Design review of a nanobody against a Pseudoalteromonas protein

The target is an alpha-carbonic anhydrase domain-containing protein from Pseudoalteromonas, and the sequence used may be just one domain of it. The site takes in a helical surface, a strand near the C-terminus and neighbouring loops.

Target sequence: MSNDTEHTPNNEAINLVAYINPKAAYYQNCKSAIEEIMEITRQEPGCQRFELYENTTHTQLILIERFARQSAFDLHHRQPYTQAVYRLYQDALTCPPELHFLTEA

Starting nanobody (VHH): QVQLQESGGGLVQPGGSLRLSCAASGFTISEYTLSWVRQAPGEGREWVSRIDAYTDMDYYADSVKGRFTIARDNVKNTLYLLMDSLKSDDTAVYYCARSGGRRGTISSLAYWGQGTQVTVSS

Backbone model:
Amino acid sequence: MSNDTEHTPNNEAINLVAYINPKAAYYQNCKSAIEEIMEITRQEPGCQRFELYENTTHTQLILIERFARQSAFDLHHRQPYTQAVYRLYQDALTCPPELHFLTEA
Amino acid sequence: QVQLQESGGGLVQPGGSLRLSCAASGFTISEYTLSWVRQAPGEGREWVSRIDAYTDMDYYADSVKGRFTIARDNVKNTLYLLMDSLKSDDTAVYYCARSGGRRGTISSLAYWGQGTQVTVSS
Repeated sequence: MSNDTEHTPNNEAINLVAYINPKAAYYQNCKSAIEEIMEITRQEPGCQRFELYENTTHTQLILIERFARQSAFDLHHRQPYTQAVYRLYQDALTCPPELHFLTEA
Repeated sequence: QVQLQESGGGLVQPGGSLRLSCAASGFTISEYTLSWVRQAPGEGREWVSRIDAYTDMDYYADSVKGRFTIARDNVKNTLYLLMDSLKSDDTAVYYCARSGGRRGTISSLAYWGQGTQVTVSS
């Protein structure tokens, strides 16, 4: 146990910002749908961050997400509750979800 | 090396149909988000359709919804855009594009084909 104070670099972790751009009429629907899955998503194996924000004009929803590895990201997206949110997106957004993958600086 | 080659464009009358193909090499199309983007002469690029690898969801711009269909053929490693009820406003060069990573968006499209011209004219 000589390395208890060191952390393996998180170079396999998946860090992303997701921009969700609802049509005005569907903004609250999209926000509520994401809110309803936040707790169960945070309990998924390998989900390390799942946070919802909105811009100051309340026209864009922003998710800050971290998964421990690719398989955790894939698991999240296969969940029936996640799929239901993406089905809403198919009709409710001005453009598809915009996922930006990040590396730690 | 990642390559994308569009084909299937041409001249068609209003109300007609076309199927565009995008032959992919150097990667497996089922593993990536793939998009169709079009550009009319003198205009900016307009996103048309997207199919995501991990959700299997397809998306369409409102201007084409109900008329266009995006599809993959994983055996042929080819992306399609099936275009029905074509209008003069659909005249453009159509590009297929792939994300830089397996989860990309239109803002992260890194690999582009050469394009195929679609002209809708009576």

All structures and outcomes here are computed from modelled complexes, not measured. Residues are numbered sequentially along each chain, not by an antibody scheme. Each variant is made from the running best, initially the starting nanobody, and compared with it.

1. M57W, in CDR2, ranks worse and is dropped. The binder's Met57 lies against target Gln83, Tyr86, Arg87 and Gln90. Tryptophan still reaches these residues and hydrogen-bonds to Gln83, but its neighbours suffer: binder Asp58 loses a hydrogen bond to target Gln90, and binder Tyr59 leaves target Tyr89. A rigid indole probably fits this helical surface less easily than flexible methionine.

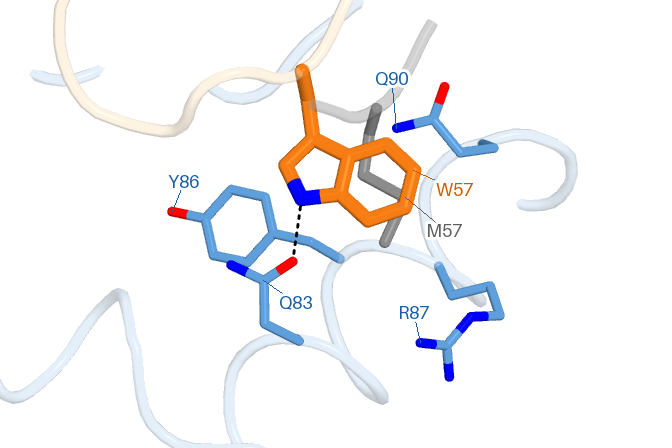
M57W beside target Gln83, Tyr86, Arg87 and Gln90, with the old side chain gray, the new one orange and target residues blue. These views use one predicted model apiece and draw its polar contacts as dashes; some don't hold up in repeat predictions, and the text doesn't count them.

2. With T33S in CDR1 and D58E in CDR2, predicted affinity decreases, and neither edit is kept. Binder position 33 has no stable contact with either side chain. At position 58, glutamate retains the backbone hydrogen bond to target Gln90 but loses the one made by the aspartate side chain. The extra methylene may misplace the carboxylate, although this variant alone cannot separate the edits.

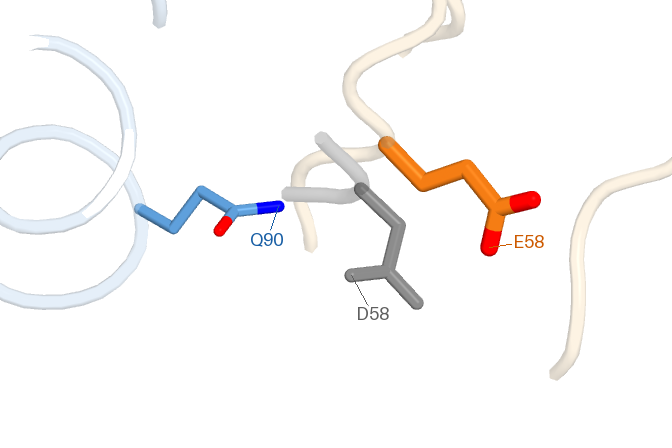
D58E with target Gln90.

3. T33S in CDR1 and T105S in CDR3 together improve the modelled interface, and both enter the running best. Each removes a methyl group without changing its own contacts: residue 33 stays unengaged, and residue 105 only grazes target Leu99 and His100. Elsewhere, target Glu6 gains a hydrogen bond from binder Tyr32 and a salt bridge from binder Arg98. The benefit may be indirect and cannot be assigned to either edit.

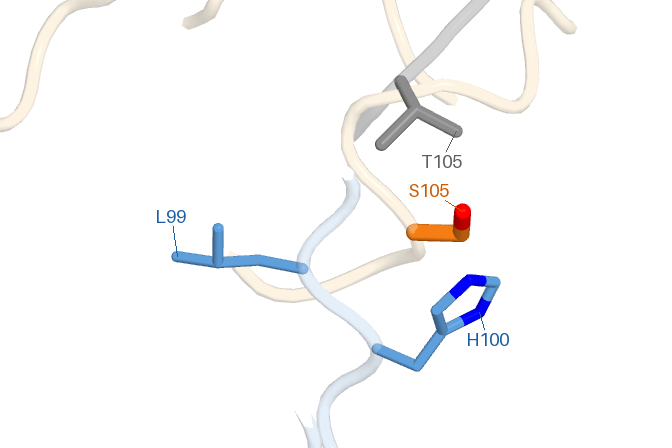
T105S near target Leu99 and His100, with the old binder overlaid on the new pose.

4. R98P, at the base of CDR3, has a negative predicted effect, so arginine stays. Proline cannot form the salt bridge to target Glu6. The binder also moves, losing the Tyr32 hydrogen bond to Glu6 and the contact of its Arg103 with target Phe101. Besides removing a charge, proline restricts the backbone, which may redirect the loop.

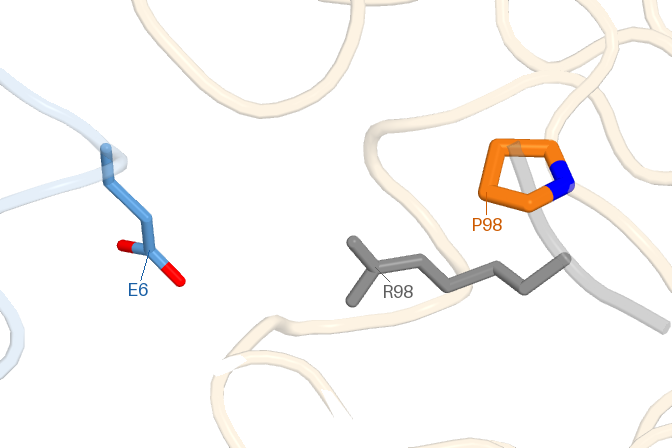
R98P with target Glu6.

5. The variant carrying Y54F in CDR2 and R98F in CDR3 ranks worse and is set aside. Without its hydroxyl, binder residue 54 still sits against target Phe73, His77 and Leu99, but no longer against Tyr86. Phenylalanine at 98 gives up the salt bridge to target Glu6 and finds nothing in its place. Either loss could contribute.

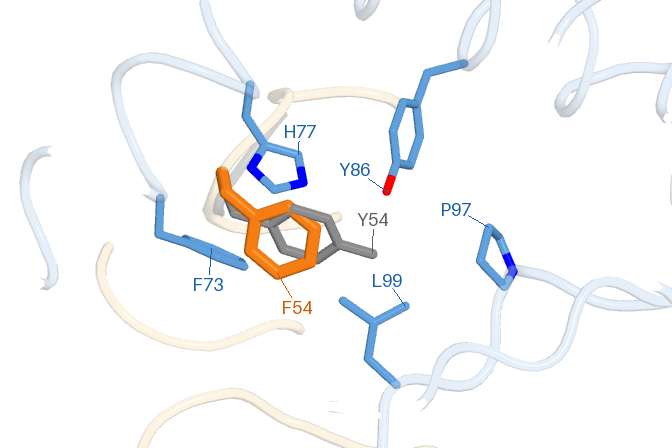
Y54F among target Phe73, His77, Tyr86, Pro97 and Leu99.

6. Y54E and Y59F, both in CDR2, are expected to reduce affinity and are not retained. Binder Phe59 keeps the tyrosine's contacts. Glu54, however, leaves the largely aromatic target patch, forming a salt bridge with target Arg78 while approaching the like-charged Asp74. The binder also loses its bonds to target Glu6 and its Thr55 contact with His77, though CDR3 gains contacts with target Glu98 and His100. Losing the ring at 54 is the likelier cause, but it is not isolated.

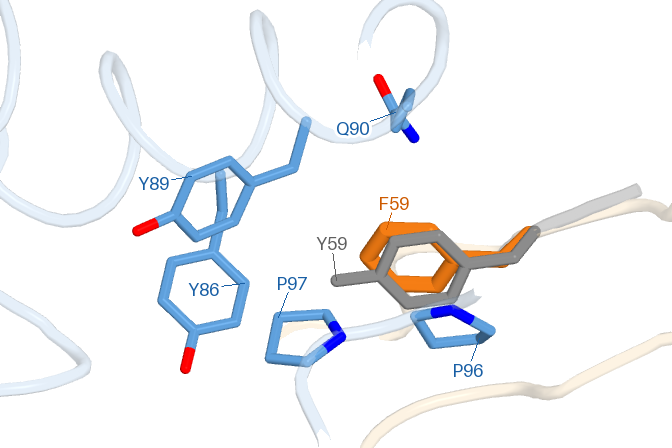
Y59F among target Tyr86, Tyr89, Gln90, Pro96 and Pro97.

7. After T55L in CDR2, the modelled interface deteriorates sharply, and threonine is kept. Leucine touches target His77 and Tyr86 just as threonine does. Next door, though, binder Tyr54 trades target Tyr86 and Leu99 for packing and hydrogen bonding with Asp74, and binder Tyr32 loses target Glu6. The larger side chain seems to displace Tyr54, and the new polar contacts do not compensate.

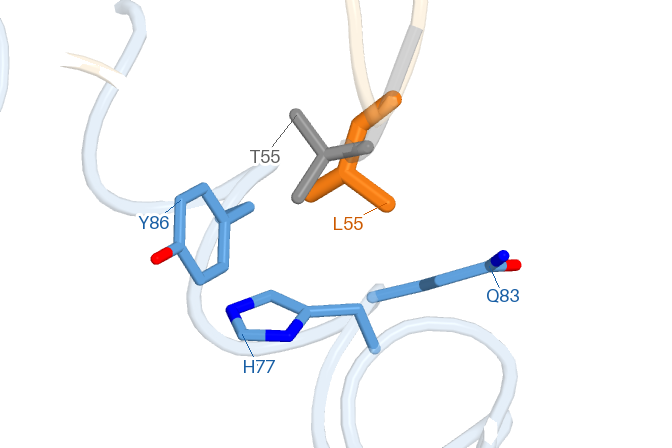
T55L beside target His77, Gln83 and Tyr86.

8. R98K, in CDR3, decreases predicted affinity and is discarded. Lysine preserves the positive charge but not the salt bridge to target Glu6. As with proline, binder Tyr32 also loses Glu6 and binder Arg103 loses target Phe101. In this design, arginine's reach and broad guanidinium group appear to matter beyond charge alone.

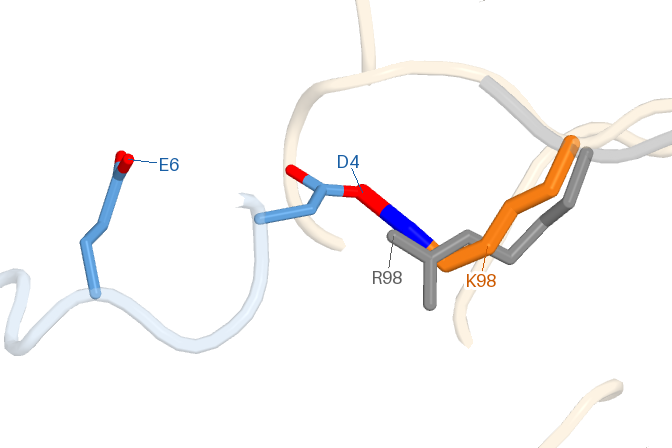
R98K with target Asp4 and Glu6.

9. G104W, in CDR3, ranks worse, leaving the running best unchanged. Glycine only brushes target Leu99 and Phe101, and tryptophan merely skims the target from Pro97 to His100. Meanwhile, binder Tyr32 and Arg98 lose their bonds to target Glu6. The large ring apparently disturbs its surroundings without finding a snug fit.

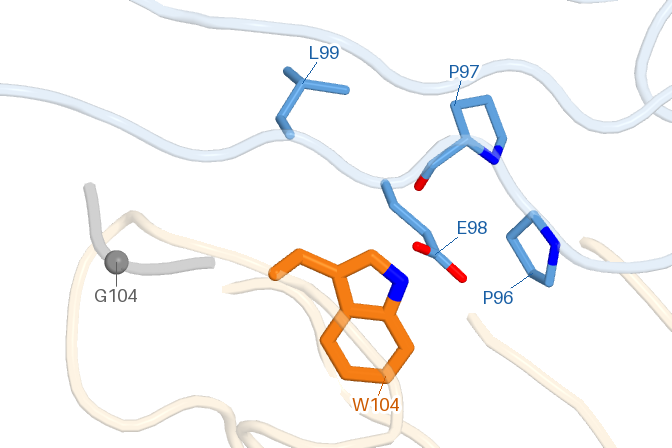
G104W near target Pro96, Pro97, Glu98 and Leu99, with the old binder overlaid on the new pose.

10. G100D, in CDR3, ranks better and joins the running best. Glycine lightly touches target Asp4 and Glu6, whereas aspartate has no lasting contact, and the bonds from binder Tyr32 and Arg98 to Glu6 disappear. The contacts do not explain the gain, though replacing glycine may restrain the loop. The Glu6 bonds are evidently dispensable here, so their loss may not fully explain the earlier results either.

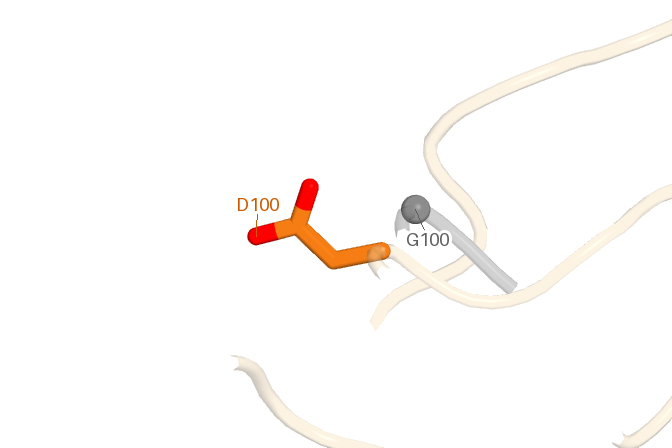
G100D, with no target residue close enough to be drawn.

11. For R102G, in CDR3, the predicted effect is strongly negative, and arginine remains. Binder Arg102 has no consistent target partner at this stage, and glycine comes only faintly into contact with target Glu6 and His7. No lost contact accounts for the drop. Added loop flexibility is one possible cause.

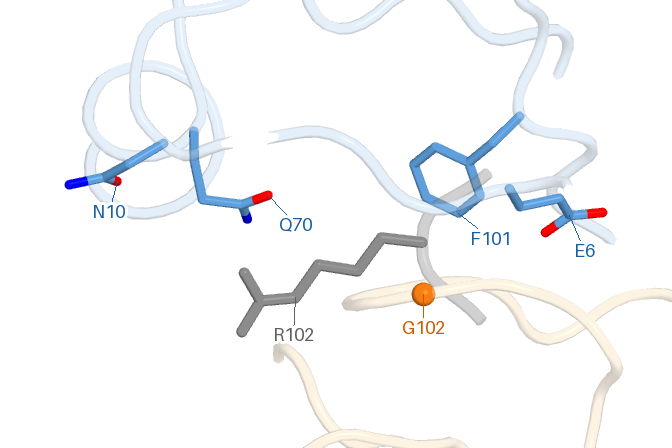
R102G with target Glu6, Asn10, Gln70 and Phe101.

12. A53V with Y59L, both in CDR2, ranks far worse, and the pair is rejected. Beforehand, binder Ala53 has no stable contact, while Tyr59 rests on target Tyr89, Gln90, Pro96 and Pro97. The variant cannot be placed reliably on the target, so its contacts are unknown. Leucine may be a poor substitute for a flat ring against prolines, or valine may crowd the loop.

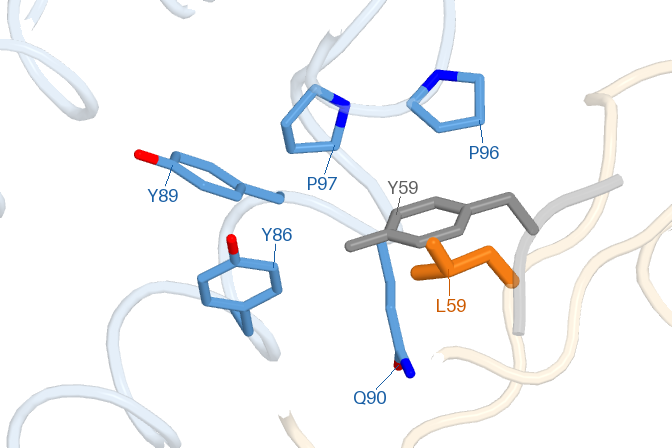
Y59L with target Tyr86, Tyr89, Gln90, Pro96 and Pro97.

13. D58E, now alone in CDR2, is expected to reduce affinity greatly and is not adopted. Again the backbone hydrogen bond to target Gln90 survives while the side-chain bond is lost, and this time the binder shifts position. Since the charge is unchanged, aspartate's shorter reach appears to be what suits this spot.

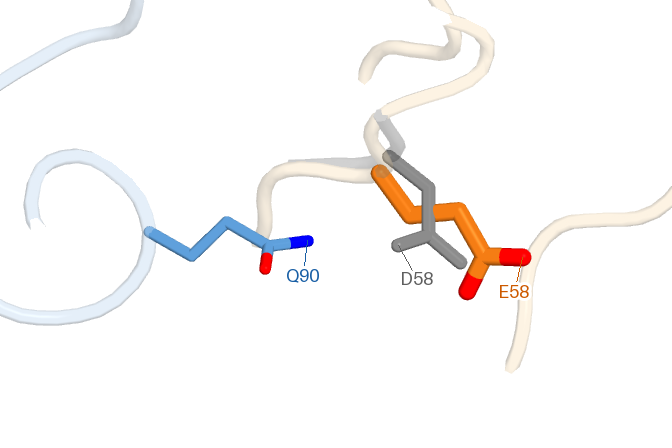
D58E beside target Gln90.

14. With S105Y in CDR3, the modelled interface deteriorates markedly, so serine stays. In the running best, binder Ser105 hydrogen-bonds to target His100. Tyrosine lies against target Glu98 instead, the pose changes, and binder Ile106 loses target Leu99. A small polar residue seems easier to accommodate beside this strand than a bulky ring.

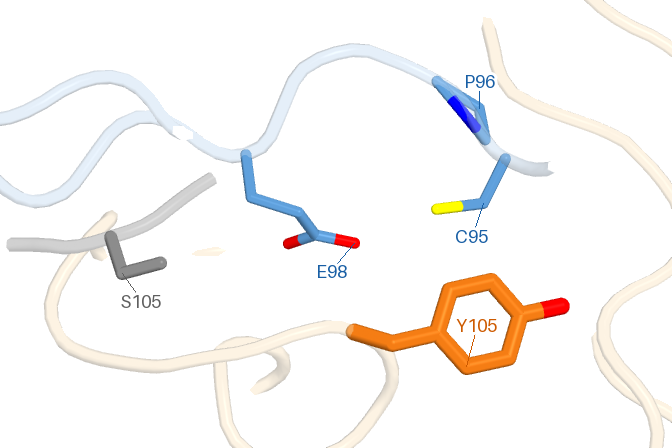
S105Y near target Cys95, Pro96 and Glu98, with the old binder overlaid on the new pose.

15. D58Y, in CDR2, brings a large decrease in predicted affinity and is dropped. Like glutamate, tyrosine keeps only the backbone hydrogen bond to target Gln90. Binder Ile106 also comes away from target Leu99. Both replacements lose the same side-chain bond, which supports a specific role for aspartate.

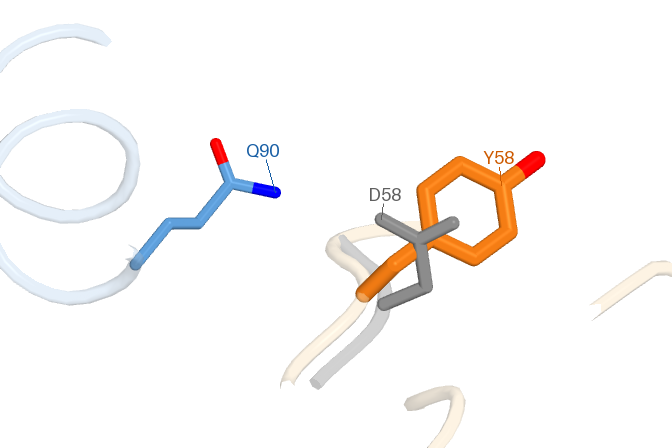
D58Y beside target Gln90.

16. G104L, in CDR3, brings a large increase in predicted affinity and becomes the running best. Where glycine makes only glancing contact, leucine packs against target Leu99 and forms a backbone-to-backbone hydrogen bond with it. The binder shifts: its Arg102 pairs with the backbone of target Phe101, and its Arg103 and Ser105 settle against target His100 and Glu98 respectively, although its Ile106 leaves Leu99. This pattern suggests that CDR3 now runs along the target strand as in a beta sheet. Leucine may supply enough hydrophobic surface to seat the loop without tryptophan's bulk.

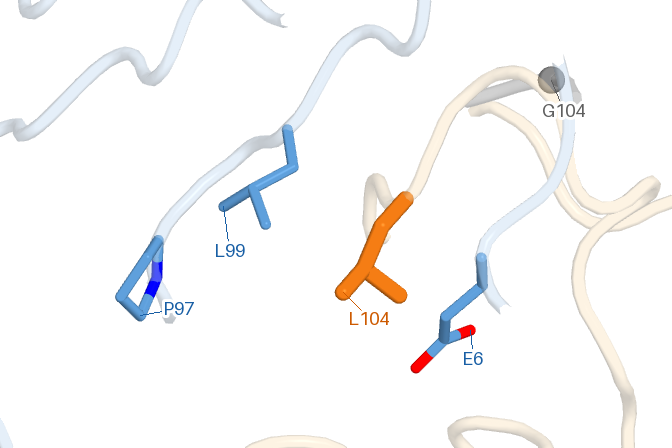
G104L with target Glu6, Pro97 and Leu99, with the old binder overlaid on the new pose.

17. E31D, in CDR1, ranks about the same and is not carried forward. Either acidic side chain lies against target His7, and binder Tyr32 gains a contact with target Asp4 to no clear benefit. Unlike position 58, this position seems tolerant of a change in length.

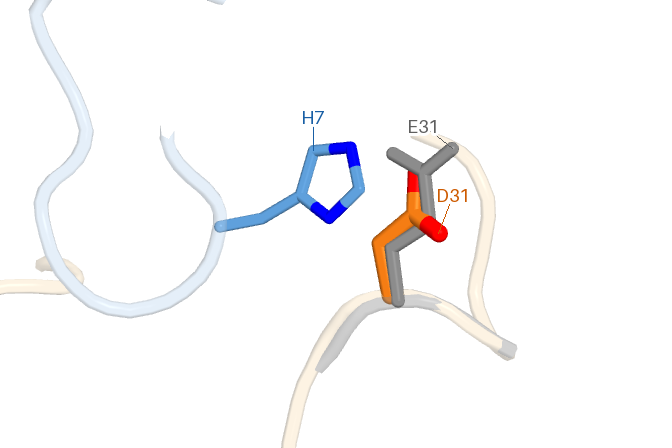
E31D beside target His7.

18. S33H in CDR1 and L104W in CDR3 have a strongly negative predicted effect, and neither is kept. Histidine loses serine's faint contact with target Glu6. Tryptophan retains the backbone bond to target Leu99, but its side chain lies on Pro96 and Glu98 instead, while binder Tyr54 loses target Phe73 and Tyr86. Excess bulk at 104 would agree with variant 9, though His33 may share responsibility.

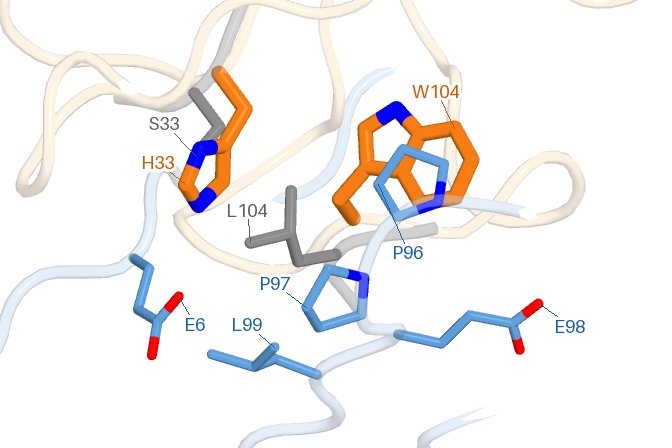
L104W and S33H with target Glu6, Pro96, Pro97, Glu98 and Leu99.

The overall best is variant 16, which carries T33S, G100D, G104L and T105S. It ranks far better than the starting nanobody, and its interface is predicted with confidence.

Final sequence: QVQLQESGGGLVQPGGSLRLSCAASGFTISEYSLSWVRQAPGEGREWVSRIDAYTDMDYYADSVKGRFTIARDNVKNTLYLLMDSLKSDDTAVYYCARSDGRRLSISSLAYWGQGTQVTVSS

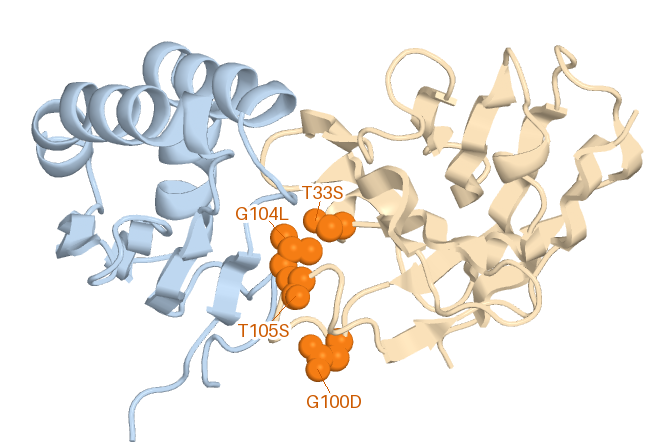
The final complex, with the target pale blue, the binder pale orange and side chains that differ from the start as orange spheres.

On the target's helical surface, the predictions favor the original CDR2. Binder Tyr54 provides an aromatic ring for target Phe73, His77, Tyr86 and Leu99, with compact Thr55 and flexible Met57 nearby. Short Asp58 hydrogen-bonds to target Gln90, and Tyr59 covers target Tyr89, Pro96 and Pro97. The evidence for positions 54 and 59 is less direct, since neither is edited alone. Binder Trp47, Arg50 and Ile106 also meet target Pro96, and framework Asp62 and Lys65 form salt bridges with target Lys23 and Asp91 respectively, but these positions are untested.

Along the target strand from Glu98 to Phe101, the predictions favor a CDR3 that pairs backbone to backbone, with a medium aliphatic side chain at binder position 104 and a small polar one at 105. They also favor arginine at 98, aspartate over glycine at 100, and arginine over glycine at 102, which ends in a salt bridge with target Asp4. They disfavor extra bulk at binder positions 55, 57 and 105, longer side chains at 58, and tryptophan at 104. A CDR3 residue without target contacts should not be assumed free to change, since edits at such positions move predicted affinity in both directions.